Designing a small binder for thioredoxin

Thioredoxin is a small redox protein that reduces disulfide bonds in other proteins. The site considered here spans a tryptophan and a proline beside its active-site cysteines, some largely hydrophobic loops, and a short helix carrying an arginine.

The target sequence: MGANTITVTDDTFAAEVLQSDKPVLVDFWATWCGPCKMVAPVLEEIAGDHADKLTVAKLDVDASPATARDFQIMSIPTMILFQDGKPTKTIVGAKGKAALLRELDGVVGA

The starting design, a 70-residue minibinder that meets the site with its first helix: SEEERYDNYFFRMLMRFATARQIFEAAEAKYGPGSDEPELREARRNFLEARAAFLRARAALRRFLREAAR

Backbone model:
């Protein structure tokens, strides 16, 4: 399982993501989604490498459909970067580590 | 509410259908539509199952809304 990532649900999302004092990258996923499983180890690496600047959270859309609906997730994997309780970037589809780090440059590359 | 429950289920099945369609289309592009590759066969099956589930969820929501309108 993910040693460097946290699990969030509909019940914990506000506290763990919206009220976090660090930026949070939320991975919306499901067990039936093959590409989601391919991106998971990349996210673990990023989470471990940048733990001081970024929290990486995972939300299972089958277990927590209300949050997925609230943020209008139309396909998975989708990752949303939250800063100060606001979504600031949406990344759709499975991507490699370099591509994800380019998307996160303002948070982890500075 | 009971309407939110139908809406949430409909939303979940729509998301699953859209995701499975994208995966199937990617596999077709990778292998060609007439290919016998196991990845393409699985993607096609998952897409068809997700479509069927979505259609059932849509029908259930439509039925609920008709009943509520009486």
């Amino acid at each position: 399982m993910g040693a460097n990532t946290i699990t969030v649900t509909d019940d914990t999302f506000a506290a763990e993501v919206l009220q976090s004092d660090k930026p949070v990258l939320v991975d919306f996923w499901a067990t039936w989604c093959g590409p989601c499983k391919m991106v998971a180890p990349v996210l673990e690496e990023i989470a471990g490498d940048h733990a001081d600047k970024l929290t990486v959270a995972k939300l299972d859309v089958d277990a927590s459909p209300a949050t997925a609906r609230d943020f209008q997730i139309m396909s998975i994997p989708t990752m949303i970067l939250f800063q100060d309780g606001k979504p600031t970037k949406t990344i759709v589809g499975a991507k490699g580590k370099a591509a994800l780090l380019r998307e996160l440059d303002g948070v982890v590359g500075a | 509410s009971e309407e939110e429950r139908y809406d949430n289920y409909f939303f979940r099945m729509l998301m699953r259908f859209a995701t499975a369609r994208q995966i199937f289309e990617a596999a077709e592009a990778k292998y060609g539509p007439g290919s016998d590759e196991p990845e393409l066969r699985e993607a096609r099956r998952n897409f068809l199952e997700a479509r069927a589930a979505f259609l059932r969820a849509r029908a259930a929501l439509r039925r609920f809304l008709r009943e509520a309108a009486r």

All structures and outcomes here are computed predictions, and none has been tested experimentally. Each mutant is made from the best design so far and compared with it, and replacements are always in the binder.

The binder's Asp7 forms a salt bridge with the target's Arg69, and its Arg16 lies against the target's Trp32. How does a mutant with both D7E and R16Y compare with the starting design? Its predicted affinity falls short. It cannot be placed reliably on the target, and with two changes at once, neither can be singled out.

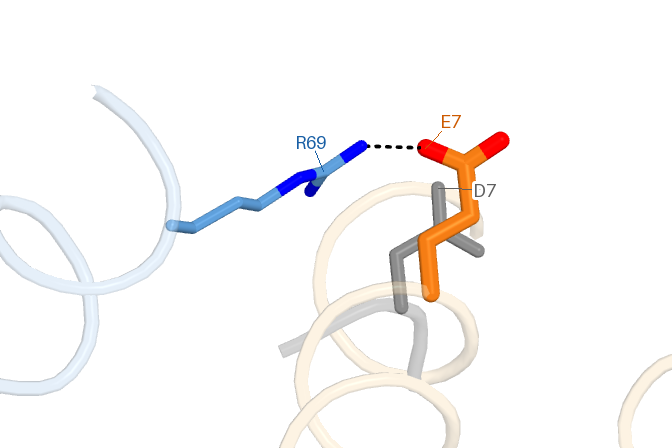
D7E beside the target's Arg69, with the old side chain in gray, the new one in orange and target residues in blue. Here and below, any dashes link polar atoms that lie close in one sampled model; only those that persist from model to model count as bonds in the text.

Would R16I, changing only the arginine that rests on the target's Trp32, tighten or loosen the grip? Loosen it, according to the prediction. No dependable binding position emerges, but a short, branched isoleucine may be unable to stretch along the indole ring as arginine can.

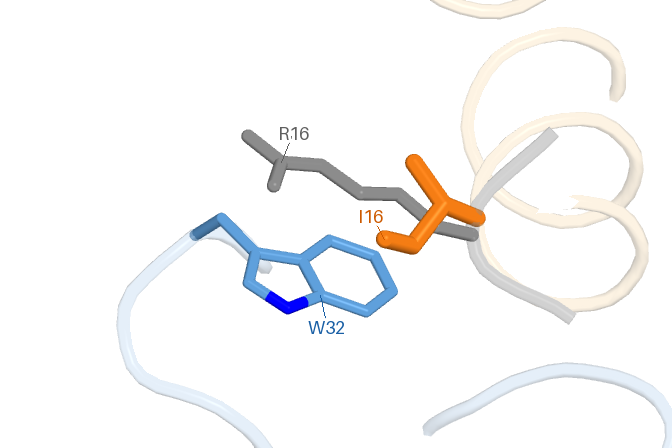
R16I beside the target's Trp32.

The binder's Met15 nestles among the target's Val61, Ile73 and Met74. Would M15S count as an affinity-maturing change? No, it erodes predicted affinity severely. The mutant's placement is uncertain, though a small, polar serine would probably leave this greasy patch unfilled.

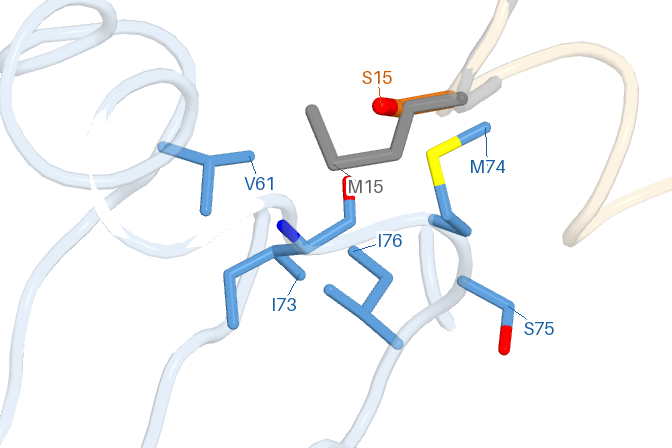
M15S laid onto the earlier design's pose, with the target's Val61, Ile73, Met74 and Ile76.

Suppose R16M puts methionine in place of the arginine against the target's Trp32. Would this make a poorer binder? Yes, a poorer one is predicted, with no well-defined complex. Methionine is long and flexible too, which suggests that arginine's charged tip matters, perhaps through its attraction to an aromatic ring.

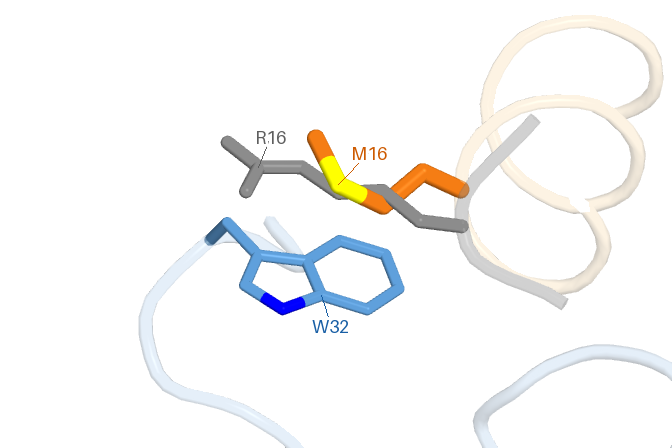
R16M beside the target's Trp32.

What consequence does R16A, which trims that same partner of the target's Trp32 to a methyl group, have for binding? Predicted binding becomes much weaker. The new contacts cannot be read with confidence, but alanine presumably gives up both the charge and the packing surface, while larger substitutes retain some of the latter.

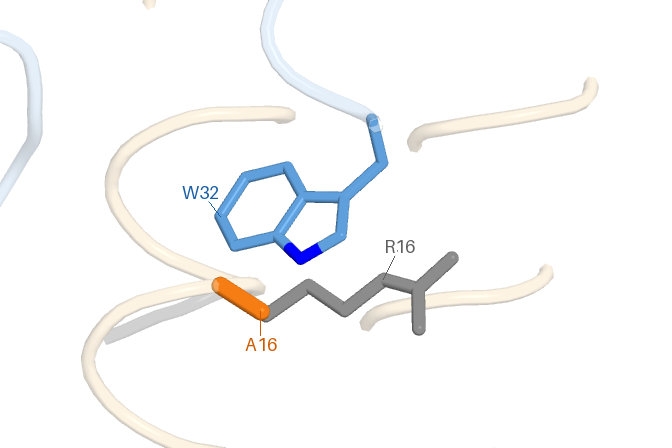
R16A laid onto the earlier design's pose, with the target's Trp32.

The binder's Phe11 sits against the target's Ala68, Arg69 and Ile73, and its Met15 against Val61, Ile73 and Met74. What do F11A and M15G together do to the interaction? They loosen it greatly in the prediction, leaving no settled arrangement. Losing two large hydrophobic side chains is a likely cause, and glycine may also destabilize the helix, but the effects cannot be separated.

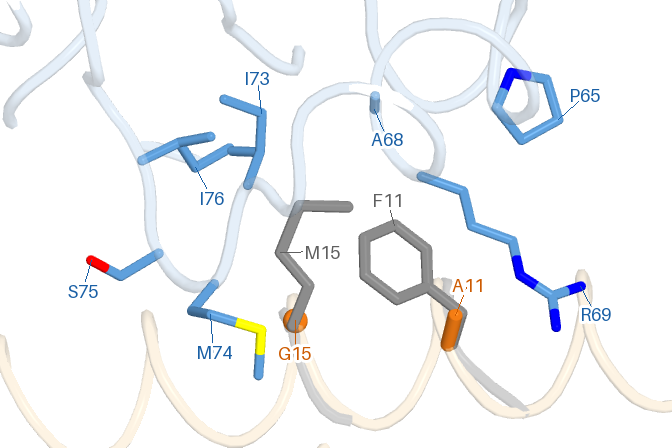
F11A and M15G laid onto the earlier design's pose, with the target's Ala68, Arg69, Ile73 and Met74.

The binder's Asn8 makes a hydrogen bond to the target's Arg69. How does N8W measure up against the best design so far, still the starting one? It comes out behind in predicted affinity, and its position on the target is unclear. Tryptophan cannot accept that hydrogen bond as asparagine does, and its bulk may be hard to fit.

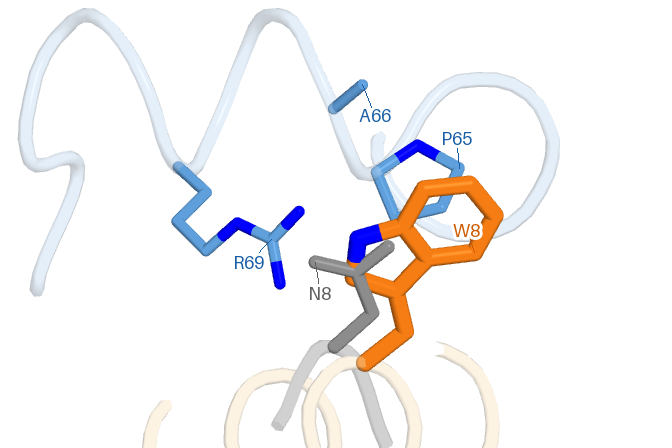
N8W with the target's Pro65, Ala66 and Arg69.

Would M15I, replacing the methionine that touches the target's Val61, Ile73 and Met74, tighten or loosen the hold? It is predicted to tighten it, and M15I is carried forward. Ile15 keeps Val61 and Ile73 and trades Met74 for the target's Ile76, while the binder's Asp7 loses its packing and salt bridge with Arg69. A stiffer, branched hydrophobic side chain seems to fit this patch better.

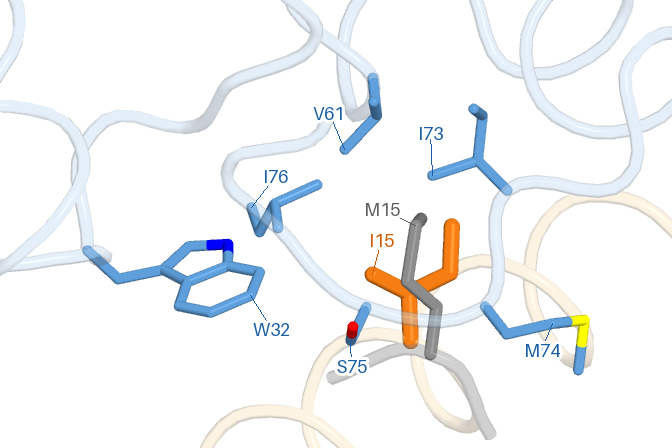
M15I with the target's Val61, Ile73, Met74 and Ile76.

The binder's Thr19 touches the target's Trp32 and Ile76 and hydrogen-bonds to the Ile76 backbone. Does T19W mature affinity? No, computed affinity drops sharply, and no trustworthy complex results. Tryptophan probably crowds a snug spot, besides removing the hydroxyl.

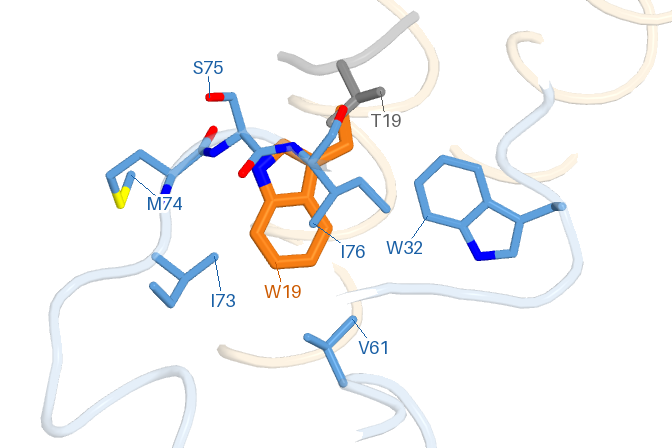
T19W with the target's Trp32, Ser75 and Ile76.

The binder's Arg12 lies against the target's Asp62 and Pro65, forming a salt bridge with the aspartate. With R12K present, would the binder be poorer? Yes, it is expected to bind less well. Lys12 touches both residues but loses the salt bridge, so arginine's reach and forked tip appear to matter beyond its charge.

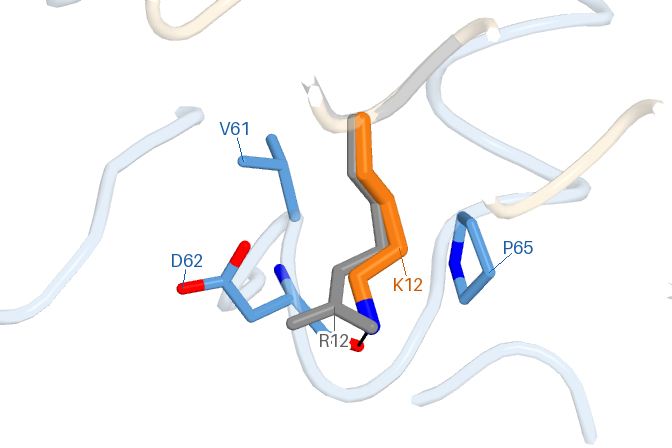
R12K with the target's Val61, Asp62 and Pro65.

The binder's Asp7 now only grazes the target's Arg69. What does D7W mean for binding? Modelled binding becomes much weaker, with no reliable placement. So slight a contact does not explain so large a loss.

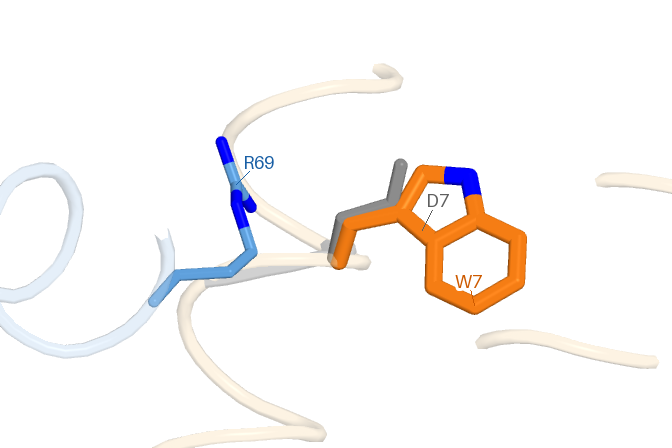
D7W laid onto the earlier design's pose, with the target's Arg69.

The binder's Ala20 has no lasting contact with the target. What does A20E do to the interaction? It tightens the predicted interaction greatly, and the replacement is kept. Glu20 reaches the target's Trp32, probably covering more of the ring. It might also steady the binder's Arg16, one helical turn away, though that is conjecture.

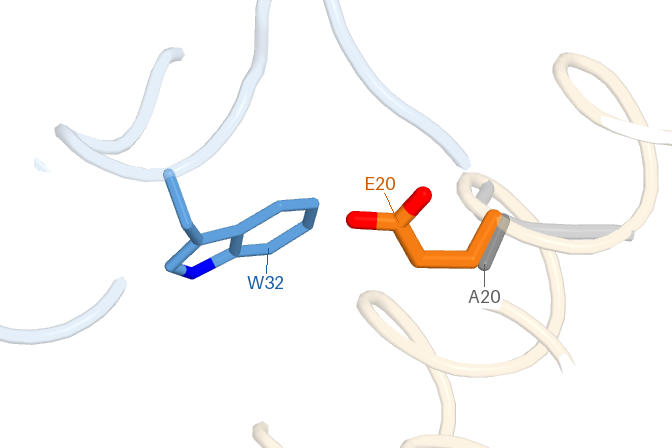
A20E beside the target's Trp32.

The binder's Ala18 just brushes the target's Met74. How does A18V compare with the best design so far? It outperforms it in predicted affinity and joins the design. Val18 itself only skims the target's Met74 and Ser75. Elsewhere, the binder's Leu14 gains contact with Met74 as its Phe11 loses it, and its Ile15 picks up the target's Trp32, so the benefit may come from a small resettling of the helix.

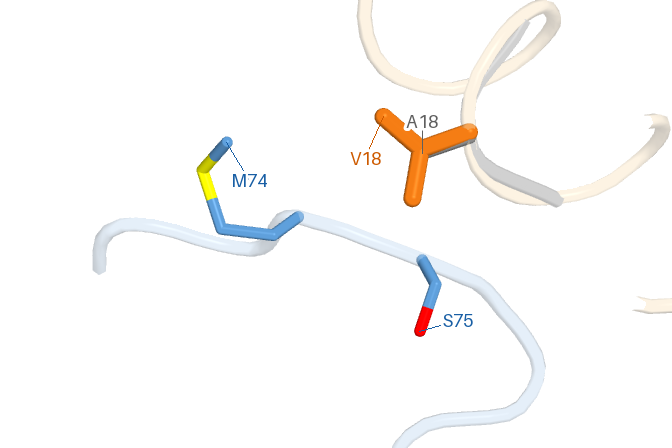
A18V with the target's Met74 and Ser75.

The binder's Asp7 still hardly meets the target's Arg69, while its Phe11 rests on Ala68, Arg69 and Ile73. Would D7R with F11Y tighten or loosen the grip? Tighten it, as modelled, and both are carried forward. Tyr11 keeps those ring contacts and adds a hydrogen bond to the target's Ile73 backbone, while Arg7 stays at the margin. The binder's Val18 settles onto Met74, and its Ile15 leaves Trp32. The new hydrogen bond is a plausible cause, but neither replacement is tested alone.

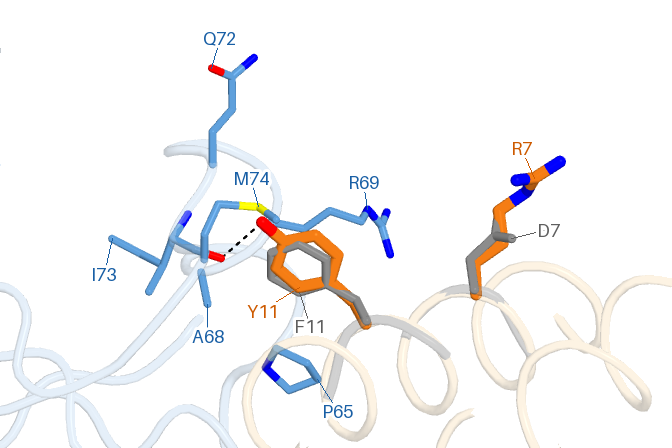
F11Y and D7R with the target's Ala68, Arg69, Gln72 and Ile73.

The binder's Ile15 fits against the target's Val61, Ile73 and Ile76. Would I15T be an affinity-maturing step? No, it erodes predicted affinity. Thr15 makes a hydrogen bond to the Ile73 backbone but gives up the hydrophobic packing, apparently a poor trade and in keeping with the serine result.

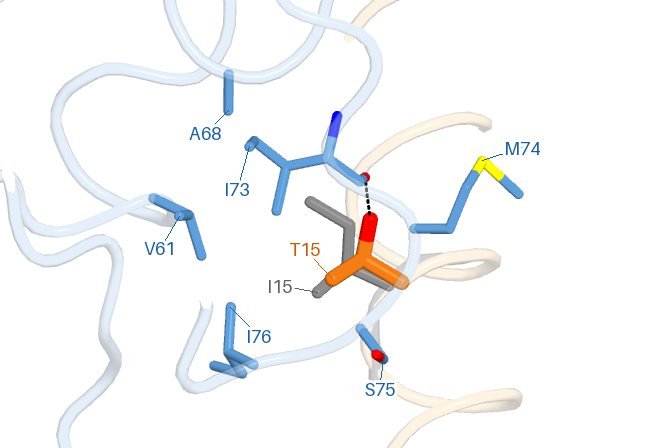
I15T with the target's Val61, Ile73 and Ile76.

Suppose T19V replaces the threonine that touches the target's Trp32 and Ile76 and bonds to the latter's backbone. Would the binder become poorer? Yes, far poorer in the prediction. Val19 touches Trp32, Ser75 and Ile76 but cannot make the hydrogen bond. The binder's Val18 and Glu20 also lose their packing on Met74 and Trp32, although its Tyr11 gains a bond to the target's Ala68 backbone. Since valine is nearly threonine's shape, the missing hydroxyl is the likely cause.

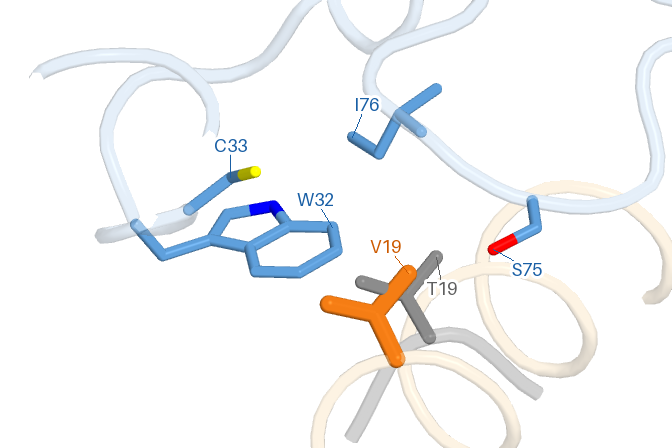
T19V with the target's Trp32, Cys33, Ser75 and Ile76.

The binder's Tyr11 lies on the target's Ala68, Arg69 and Ile73 and bonds to the Ile73 backbone. What follows for binding from Y11E? Predicted binding becomes much weaker. Glu11 retains only Arg69, and the binder's Glu4 loses its salt bridge to that arginine. A complementary charge seems no substitute for the ring's broad surface.

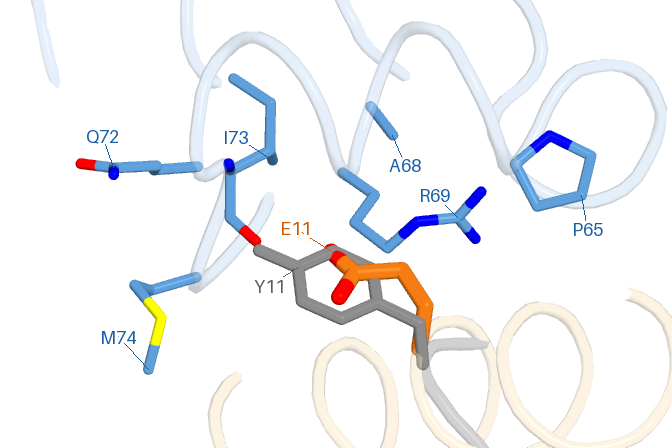
Y11E with the target's Ala68, Arg69 and Ile73.

The binder's Arg12 still pairs with the target's Asp62 and leans on Pro65. What does R12H do to the interaction? It loosens the computed interaction greatly. His12 keeps only Pro65, and the binder also loses Glu4's salt bridge to Arg69, Asn8's packing on Pro65 and Glu20's on Trp32. Shorter and mostly uncharged, histidine probably cannot engage Asp62, which lysine at least touches.

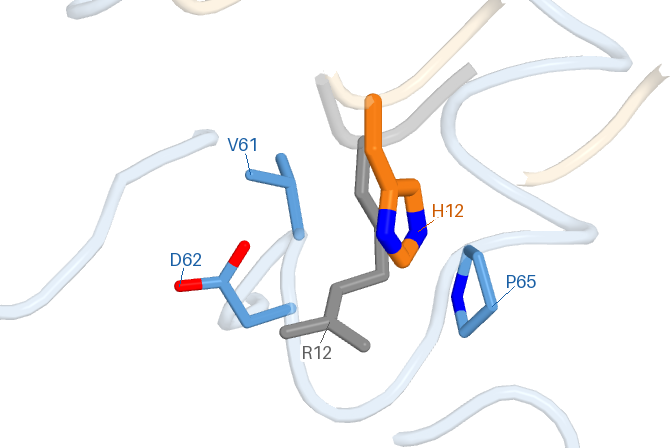
R12H with the target's Val61, Asp62 and Pro65.

The best design overall carries D7R, F11Y, M15I, A18V and A20E. It is predicted to bind far better than the start, with a confidently modelled interface.

Its sequence: SEEERYRNYFYRMLIRFVTERQIFEAAEAKYGPGSDEPELREARRNFLEARAAFLRARAALRRFLREAAR

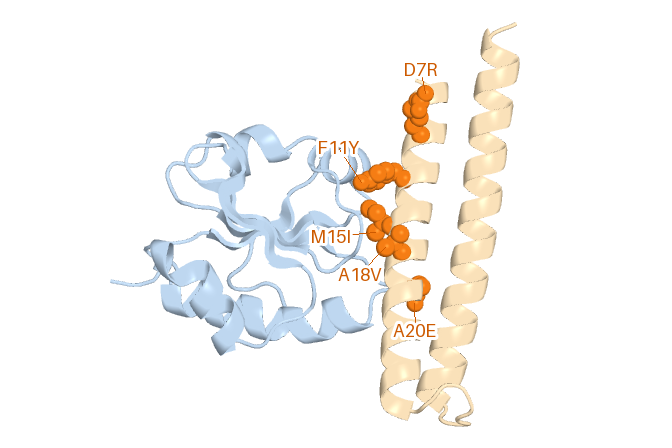
The whole final complex, with the target in pale blue, the binder in pale orange and the side chains that differ from the start as orange spheres.

The predictions favor a helix with a hydrophobic center and well-placed polar groups. Binder position 15 does best with isoleucine against the target's Val61, Ile73 and Ile76. Position 11 suits an aromatic ring over the target's Ala68, Arg69 and Ile73, where tyrosine can also bond to the backbone, and position 19 favors threonine for its bond to the Ile76 backbone. Alongside them, the binder's Leu14 and Val18 cover the target's Met74, and its Ile23 meets Pro35.

Around that center, the predictions favor arginine at 16 and glutamate at 20 against the target's Trp32, arginine at 12 for the salt bridge to Asp62, and asparagine at 8, which joins the binder's Glu4 in holding Arg69. They disfavor small or polar residues at 15, losing the ring at 11 or the hydroxyl at 19, replacing the arginines at 12 and 16, and putting tryptophan at 7, 8 or 19.